The starting design was an antibody Fv set against a GOLD domain-containing protein from Roseivirga.

Target sequence: MILQSCFPKDEPSITIINNSDDIIRDVYYWPSRLDTISAQISIESGNKIQDKFNLEEVETDGSYLVSFRRGNNTDLEKVNFGYFTLGASLDRSFTLIVMSDTVLVNSK

Starting design: VH: QVQLVESGGGVVQPGRSLRLSCAASGFTFSKATMHWVRQAPGKGLEWVAVMIGPPGLTDYVDSVKGRFTISRDNSKNTLYLQMNRLRAEDTAVYYCARSGSSGSDSDSDGGDYYTLVWGQGTTVTVSS VL: DIQMTQSPSSLSASVGDRVTITCRASQGIYKFLGWYQQKPGKAPKRLIYAASSLASGVPSRFSGSGSGTEFTLTISSVQPEDFVTYYCLQDNIPDLTFGGGTKVEIK

Modelled complex:
Amino acid sequence: MILQSCFPKDEPSITIINNSDDIIRDVYYWPSRLDTISAQISIESGNKIQDKFNLEEVETDGSYLVSFRRGNNTDLEKVNFGYFTLGASLDRSFTLIVMSDTVLVNSK
Amino acid sequence: QVQLVESGGGVVQPGRSLRLSCAASGFTFSKATMHWVRQAPGKGLEWVAVMIGPPGLTDYVDSVKGRFTISRDNSKNTLYLQMNRLRAEDTAVYYCARSGSSGSDSDSDGGDYYTLVWGQGTTVTVSS
Amino acid sequence: DIQMTQSPSSLSASVGDRVTITCRASQGIYKFLGWYQQKPGKAPKRLIYAASSLASGVPSRFSGSGSGTEFTLTISSVQPEDFVTYYCLQDNIPDLTFGGGTKVEIK
């Protein structure tokens, strides 16, 4: 029997690497079904960012989302990955590698 | 209780514009993910547009990209759909809908934020 | 881009029959699928959320099952008011997608 208030919520990490030929812009990442977490406006080709997900307000199951646009393309790409339940993440870290025509997801 | 009330529908000629409104109450509007969904006469449900949470990320079904704009006014708890260059195939009942929201800020009944909450719809007819 | 394939598009049943409707997702959506009922001229009404959880006020003859890519709505004993249209909906990602719908008609 575990009291919810006695355990901190997980803070799994996220790394987004732009390994494509173009800037990626409007980059956001958040736990599904929650408010969008503010993120980078853009990531230049060859650059990366690192951050953490905040599961403090999570009272249900969900997955993680990253969204972005490539260069001047108006299409919003969304990548869904991972899983969490009641503030506990199945994986502790995620690395998304944005390639020119796909996104690779590695998790630990 | 969550309420969504759509308005602004009507009969318009092709090429004209309409702006739909959705008055929202019973939840924290500025944090919610909101949608427009439509249903052409005798057809199924089609998602049209989304506005995601506080940053206001937007996306659209391909058939309306460049013609429709989703927006909101948090001070009035109102979601909008600006529909330009209307076509006959845009004829439909348009529903405003909310996805689930954050747990502690949710006013949804029973704390169930997996489900879509719907308005009653407003009818748009595009004909000459 | 998650496509939902719902089958059948229509079916005929008698009062008391067991009815099964399926939806298949083009990629994994975990349990994040809902089932909705729509009567003519009305907005959709939720029946099932999170694949198998019965929504408040919905009769127990409705049940949902599945996860990942394949999902089923079952009506254990169809009643006169159930001869309407049903839709599945994925809400794993924000650009929602609906199945094509299933009209349940009286035989």

Residues are numbered sequentially along each chain, not by an antibody scheme. CDR-H2 lay against target Tyr28, Trp30 and Leu76, and CDR-H3 met target loop residues Arg33 and Thr60. CDR-L1 covered target Asp61 to Ser63 and Tyr83, while CDR-L3 reached target Arg33 and strand residues Leu65, Lys78 and Asn80. Binding was never measured; all structures and outcomes described here are computed predictions.

The first design changed light-chain Asp91, salt-bridged to target Arg33, to Glu. With this mutation, the target was predicted to find the binder an essentially unchanged partner, so the starting design remained the running best. Glu91 kept the backbone hydrogen bond to Arg33 but lost the salt bridge, suggesting that the bridge contributed little.

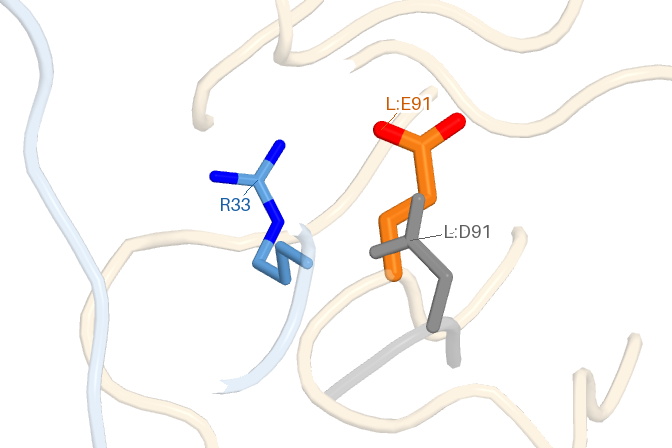
Light-chain Asp91 to Glu beside target Arg33, with the old side chain gray, the new one orange and the target blue. Each close-up shows one of several predicted models, with close polar atoms joined by dashes; the discussion ignores those that don't recur across predictions.

Heavy-chain Leu57, which rested on target Tyr28 and Trp30 from CDR-H2, was mutated to Ile. The variant was predicted to bind better and became the running best. Ile57 kept both aromatic contacts and added target Ile37, while heavy-chain Tyr113 gained a hydrogen bond to target Glu59. Branching nearer the backbone may have suited this hydrophobic patch.

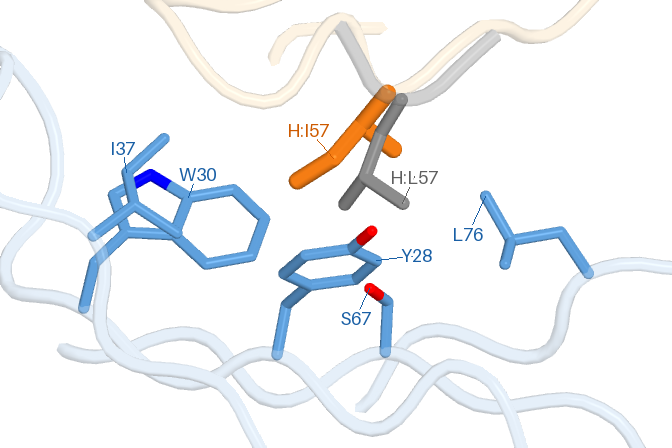
Heavy-chain Leu57 to Ile among target Tyr28, Trp30, Ile37 and Leu76.

The next design combined heavy-chain Ala32 to Lys with light-chain Ile93 to Pro. The alanine, in CDR-H1, had no stable contact, and the isoleucine, in CDR-L3, touched target Asn80. Compared with the running best, the pair was predicted to enhance affinity, and both were carried forward. Lys32 formed a salt bridge with target Asp35, and Pro93 lay against target Arg33. Charge pairing or a stiffer loop could have helped, but the two were not tested separately.

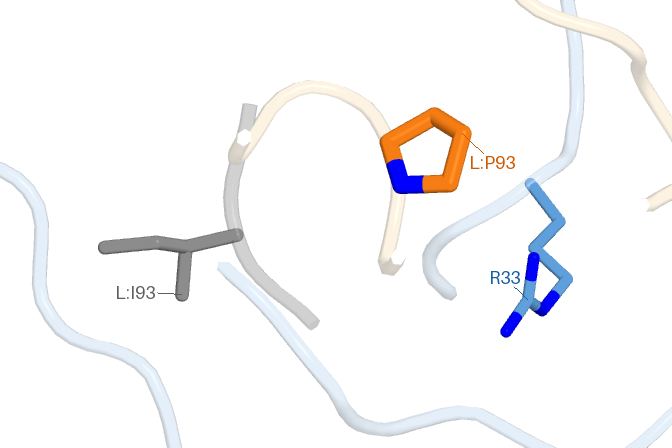
Light-chain Ile93 to Pro beside target Arg33, with the old binder laid onto the new pose.

Heavy-chain Tyr113 to Leu was paired with light-chain Tyr30 to Gly. The former tyrosine touched target Glu59 and Thr60, the latter target Tyr83. The predicted affinity trailed that of the running best by a wide margin. Leu113 retained only Thr60, Gly30 made no lasting contact, and light-chain Phe32 also left Tyr83. Losing the Glu59 hydrogen bond, the aromatic packing or both probably accounted for the drop.

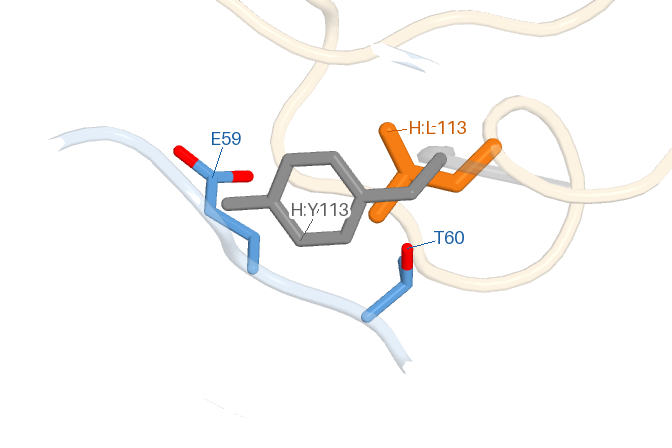
Heavy-chain Tyr113 to Leu beside target Glu59 and Thr60.

Three heavy-chain mutations came together: Pro54 to Ser, Pro55 to Ala and Ser102 to Gly. In CDR-H2, Pro54 grazed target Asp35 and Pro55 lay on target Tyr28 and Ile37; in CDR-H3, Ser102 hydrogen-bonded to the target backbone at Arg33, Glu57 and Glu59. The target was predicted to find this binder a tighter partner, and it became the running best. Ser54 bonded to the backbone of Asp35 and Ile37, Ala55 kept the proline's contacts, and Gly102 paired backbone to backbone with target Arg33, Glu59 and Thor60. Small, flexible residues plausibly let both loops settle closer, though no single mutation could be credited.

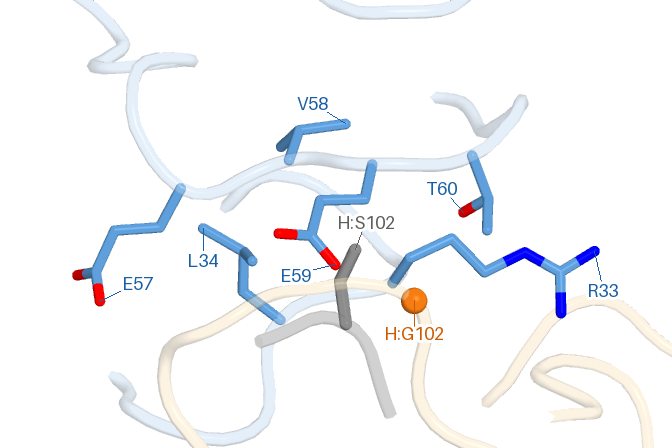
Heavy-chain Ser102 to Gly among target Arg33, Glu57, Glu59 and Thor60.

Light-chain Asn92, hydrogen-bonded from CDR-L3 to target Ser32 and Ser63, was changed to Tyr. The variant was predicted to bind far worse and was dropped. Tyr92 leaned on target Ser63 and Asn80 and bonded to the backbone of target Gly82, but both serine hydrogen bonds disappeared. The site appeared to prefer a compact amide to a bulky ring.

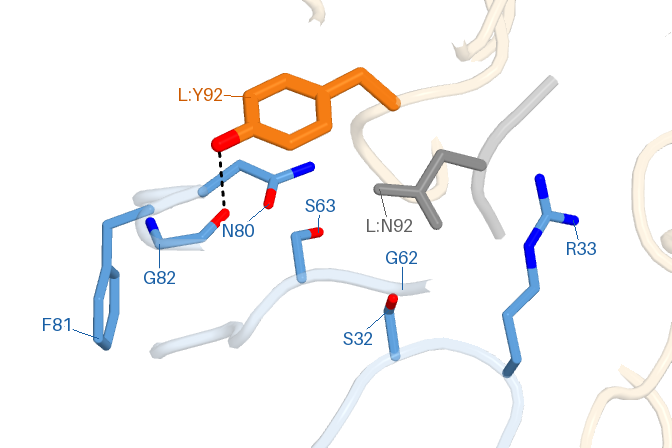
Light-chain Asn92 to Tyr among target Ser32, Ser63, Asn80 and Gly82.

Another design joined heavy-chain Ile57 to Thr and Tyr113 to Leu with light-chain Phe32 to Asn. Ile57 touched target Tyr28, Trp30 and Leu76; Tyr113 met target Glu59 and Thr60; and Phe32 covered target Asp61, Gly62 and Tyr83. Relative to the running best, the set was predicted to reduce affinity sharply. The variant could not be placed reliably on the target, so its contacts were unknown. Shrinking three packing side chains at once may have removed too much surface.

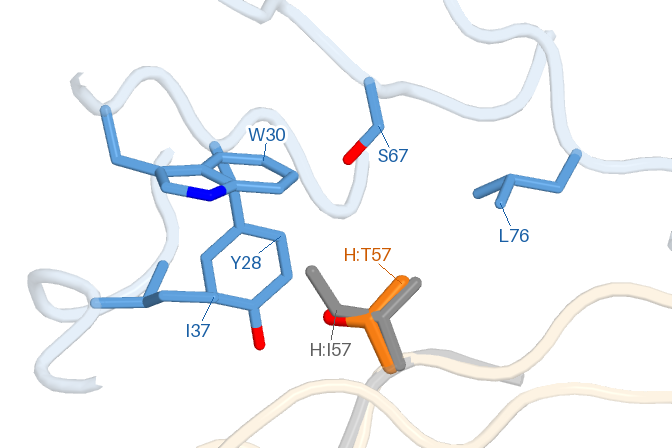
Heavy-chain Ile57 to Thr near target Tyr28, Trp30 and Leu76, with the variant laid onto the earlier design's pose.

In CDR-H3, heavy-chain Gly103 to Ile accompanied Tyr114 to Arg. The glycine skimmed the target loops around Leu34 and Val58, and the tyrosine rested on target Arg33 and Thor60. The computed affinity fell below that of the running best. Ile103 met Leu34 and Arg114 kept only Thor60, while heavy-chain Gly102 lost its bonds to Thor60. Added bulk may have displaced the loop, or the new positive charge may have been unwelcome near Arg33.

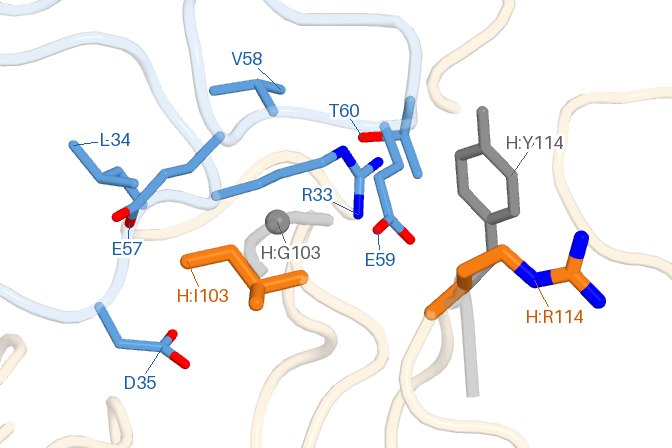
Heavy-chain Gly103 to Ile and Tyr114 to Arg near target Arg33, Leu34 and Thor60.

Light-chain Asp95, then hydrogen-bonded to target Asn80, was mutated to Gly. The target was expected to find this binder much the same partner, and the running best stood. Gly95 had no persistent contact, and some CDR-H3 contacts with target Glu59 and Thor60 also lapsed. The aspartate seemed dispensable, although the contacts did not explain why the other losses were tolerated.

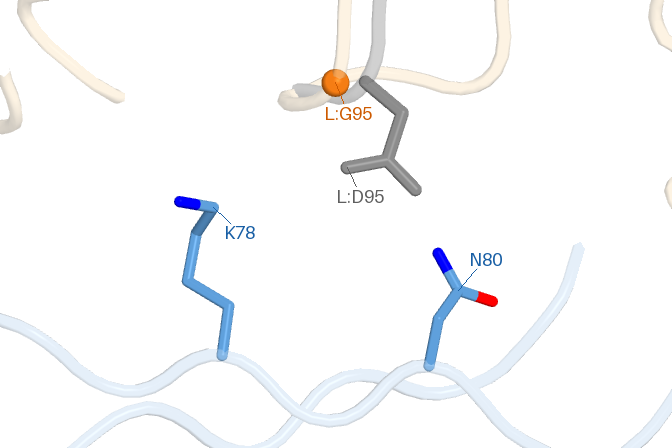
Light-chain Asp95 to Gly beside target Lys78 and Asn80.

Heavy-chain Ser104 to Gly was tested with light-chain Asn92 to Met. Ser104 shared a backbone hydrogen bond with target Glu57, and Asn92 bonded to target Ser32 and Ser63. This variant was modelled as binding much worse and was set aside. Gly104 only brushed Glu57, and Met92 lay on target Asn80 without the serine bonds. That loss echoed the tyrosine at light-chain position 92, though a looser CDR-H3 may also have contributed.

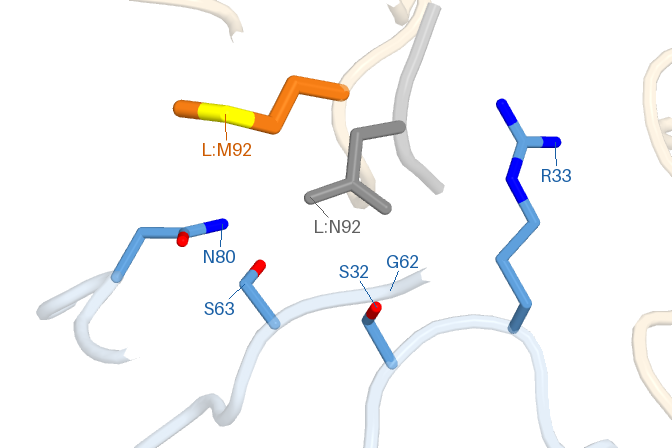
Light-chain Asn92 to Met among target Ser32, Ser63 and Asn80.

The heavy chain next received Gly53 to Pro, Gly102 to Tyr and Tyr114 to Leu. Gly53 lightly touched target Asp35 and Ile37, Gly102 bonded to the target backbone at Arg33, Glu59 and Thor60, and Tyr114 lay on Arg33 and Thor60. Against the running best, these mutations were predicted to reduce affinity greatly. Pro53 made no stable contact, Tyr102 traded backbone bonds for packing on target Arg33, Leu34 and Thor60, and Leu114 kept the old partners. Heavy-chain Lys32 also lost its salt bridge to Asp35. Rigidity and bulk probably disturbed the close fit of both loops.

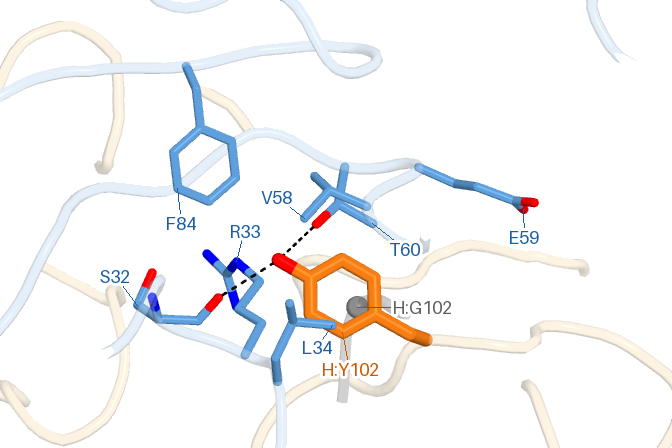
Heavy-chain Gly102 to Tyr among target Arg33, Leu34, Glu59 and Thor60.

Heavy-chain Asp59 to Leu was combined with light-chain Phe32 to Gln. Asp59 touched target Leu76 and formed a salt bridge with target Lys78, while Phe32 covered target Asp61, Gly62 and Tyr83. The modelled affinity trailed that of the running best. Leu59 touched both former partners without pairing charges, and Gln32 made only glancing contacts. Either the missing salt bridge or the missing ring could have been responsible.

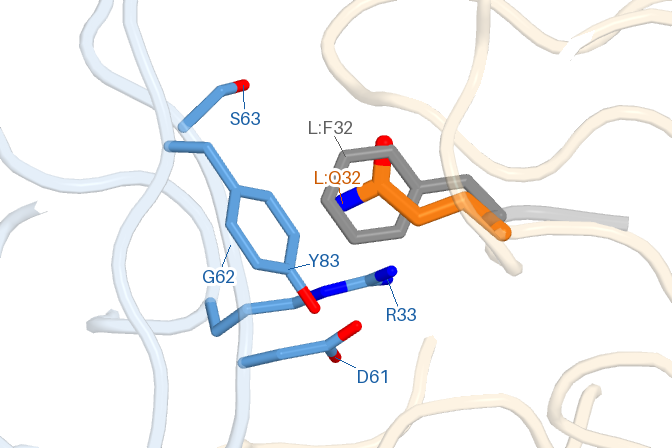
Light-chain Phe32 to Gln near target Asp61, Gly62 and Tyr83.

Light-chain Pro94, seated against target Trp30, Leu65 and Lys78, was changed to Asp. With this mutation, the target was predicted to find the binder a looser partner than the running best. Asp94 hydrogen-bonded to Trp30 and kept Leu65 but left Lys78, and the salt bridge from heavy-chain Lys32 to target Asp35 disappeared. A carboxylate was probably a poor match for this largely nonpolar site.

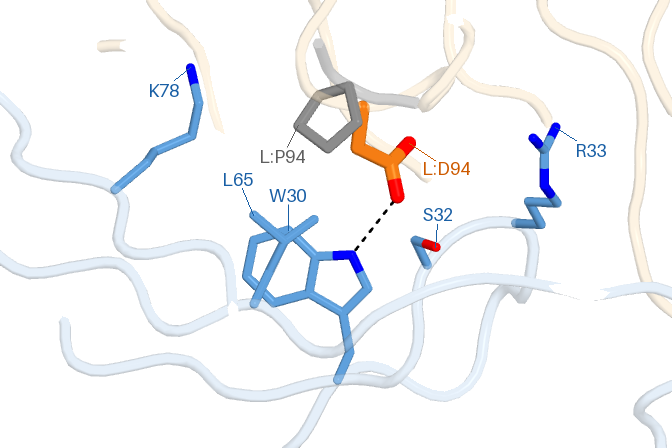
Light-chain Pro94 to Asp among target Trp30, Leu65 and Lys78.

In CDR-H2, heavy-chain Ser54 to Thr was paired with Ile57 to Ser. Ser54 bonded to the target backbone at Asp35 and Ile37, and Ile57 lay on target Tyr28, Trp30 and Leu76. The variant was predicted to bind worse and was not kept. Thr54 bonded only to Asp35, and Ser57 touched only Leu76. Uncovering the aromatic patch was a likely cost, and the threonine's extra methyl may have added to it.

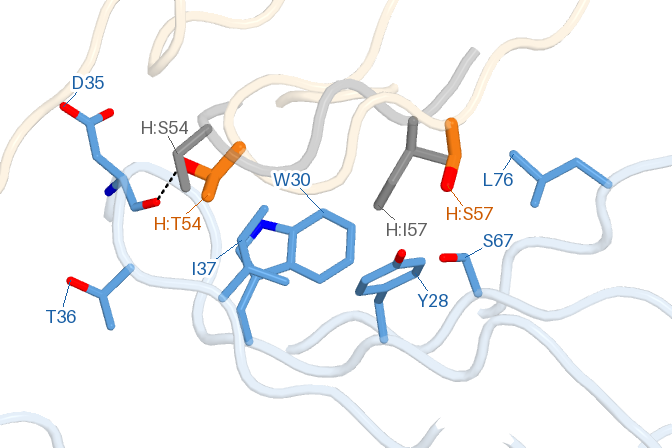
Heavy-chain Ile57 to Ser and Ser54 to Thr near target Tyr28, Trp30, Asp35, Ile37 and Leu76.

Heavy-chain Ser54 to Glu and Gly102 to Ser were combined with light-chain Pro93 to Gln. Ser54 bonded to target Asp35 and Ile37, Gly102 to target Arg33, Glu59 and Thor60, and Pro93 rested on Arg33. Compared with the running best, the combination was predicted to reduce affinity. Glu54 kept only the backbone pairing with Asp35, Ser102 lost the Thor60 hydrogen bonds, and Gln93 bonded to target Asn80. Light-chain Asn92 also released target Ser32 and Ser63, so the cost may have been spread over several loops.

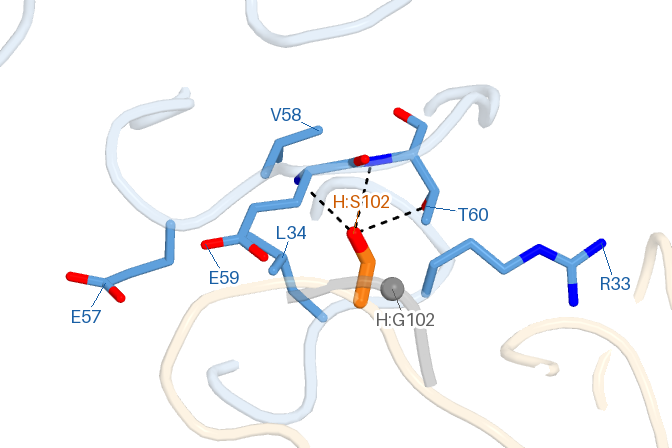
Heavy-chain Gly102 to Ser among target Arg33, Glu59 and Thor60.

The best design overall carried heavy-chain Ala32 to Lys, Pro54 to Ser, Pro55 to Ala, Leu57 to Ile and Ser102 to Gly, with light-chain Ile93 to Pro. It was predicted to bind far better than the starting design, and its interface was modelled with confidence.

Final design: VH: QVQLVESGGGVVQPGRSLRLSCAASGFTFSKKTMHWVRQAPGKGLEWVAVMIGSAGITDYVDSVKGRFTISRDNSKNTLYLQMNRLRAEDTAVYYCARSGSGGSDSDSDGGDYYTLVWGQGTTVTVSS VL: DIQMTQSPSSLSASVGDRVTITCRASQGIYKFLGWYQQKPGKAPKRLIYAASSLASGVPSRFSGSGSGTEFTLTISSVQPEDFVTYYCLQDNPPDLTFGGGTKVEIK

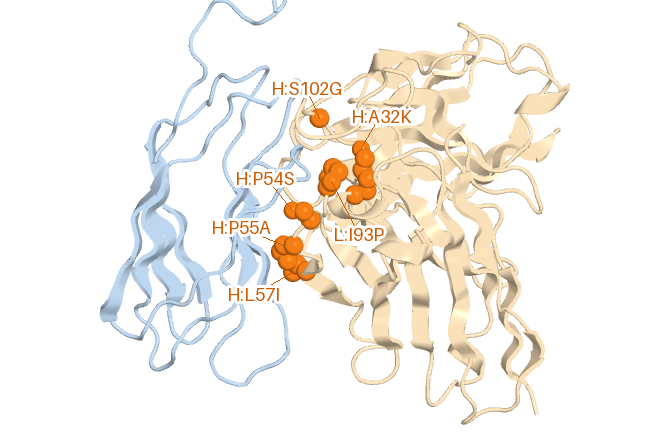
The final complex, with the target pale blue, the binder pale orange and the side chains that differ from the start as orange spheres.

On the heavy chain, the predictions favored a branched hydrophobic Ile57 over target Tyr28 and Trp30, and small residues (Ser54, Gly102 and Gly103) where the loops approached the target backbone around Asp35 and Thor60. They also favored complementary charges, with heavy-chain Lys32 facing target Asp35 and heavy-chain Asp59 facing target Lys78, and tyrosines at heavy-chain positions 113 and 114. On the light chain, they favored aromatic Tyr30 and Phe32 against target Tyr83, a compact polar Asn92 between target Ser32 and Ser63, Pro93 against target Arg33, and nonpolar Pro94 against target Trp30 and Leu65. Of these preferences, only heavy-chain Ile57 and light-chain Asn92 and Pro94 rested on single mutations; the rest were inferred from combinations.

Light-chain positions 91 and 95 tolerated the one mutation tried at each. The predictions disfavored bulk at heavy-chain positions 102 and 103, larger replacements for light-chain Asn92, and polar or charged side chains in place of those providing hydrophobic and aromatic packing.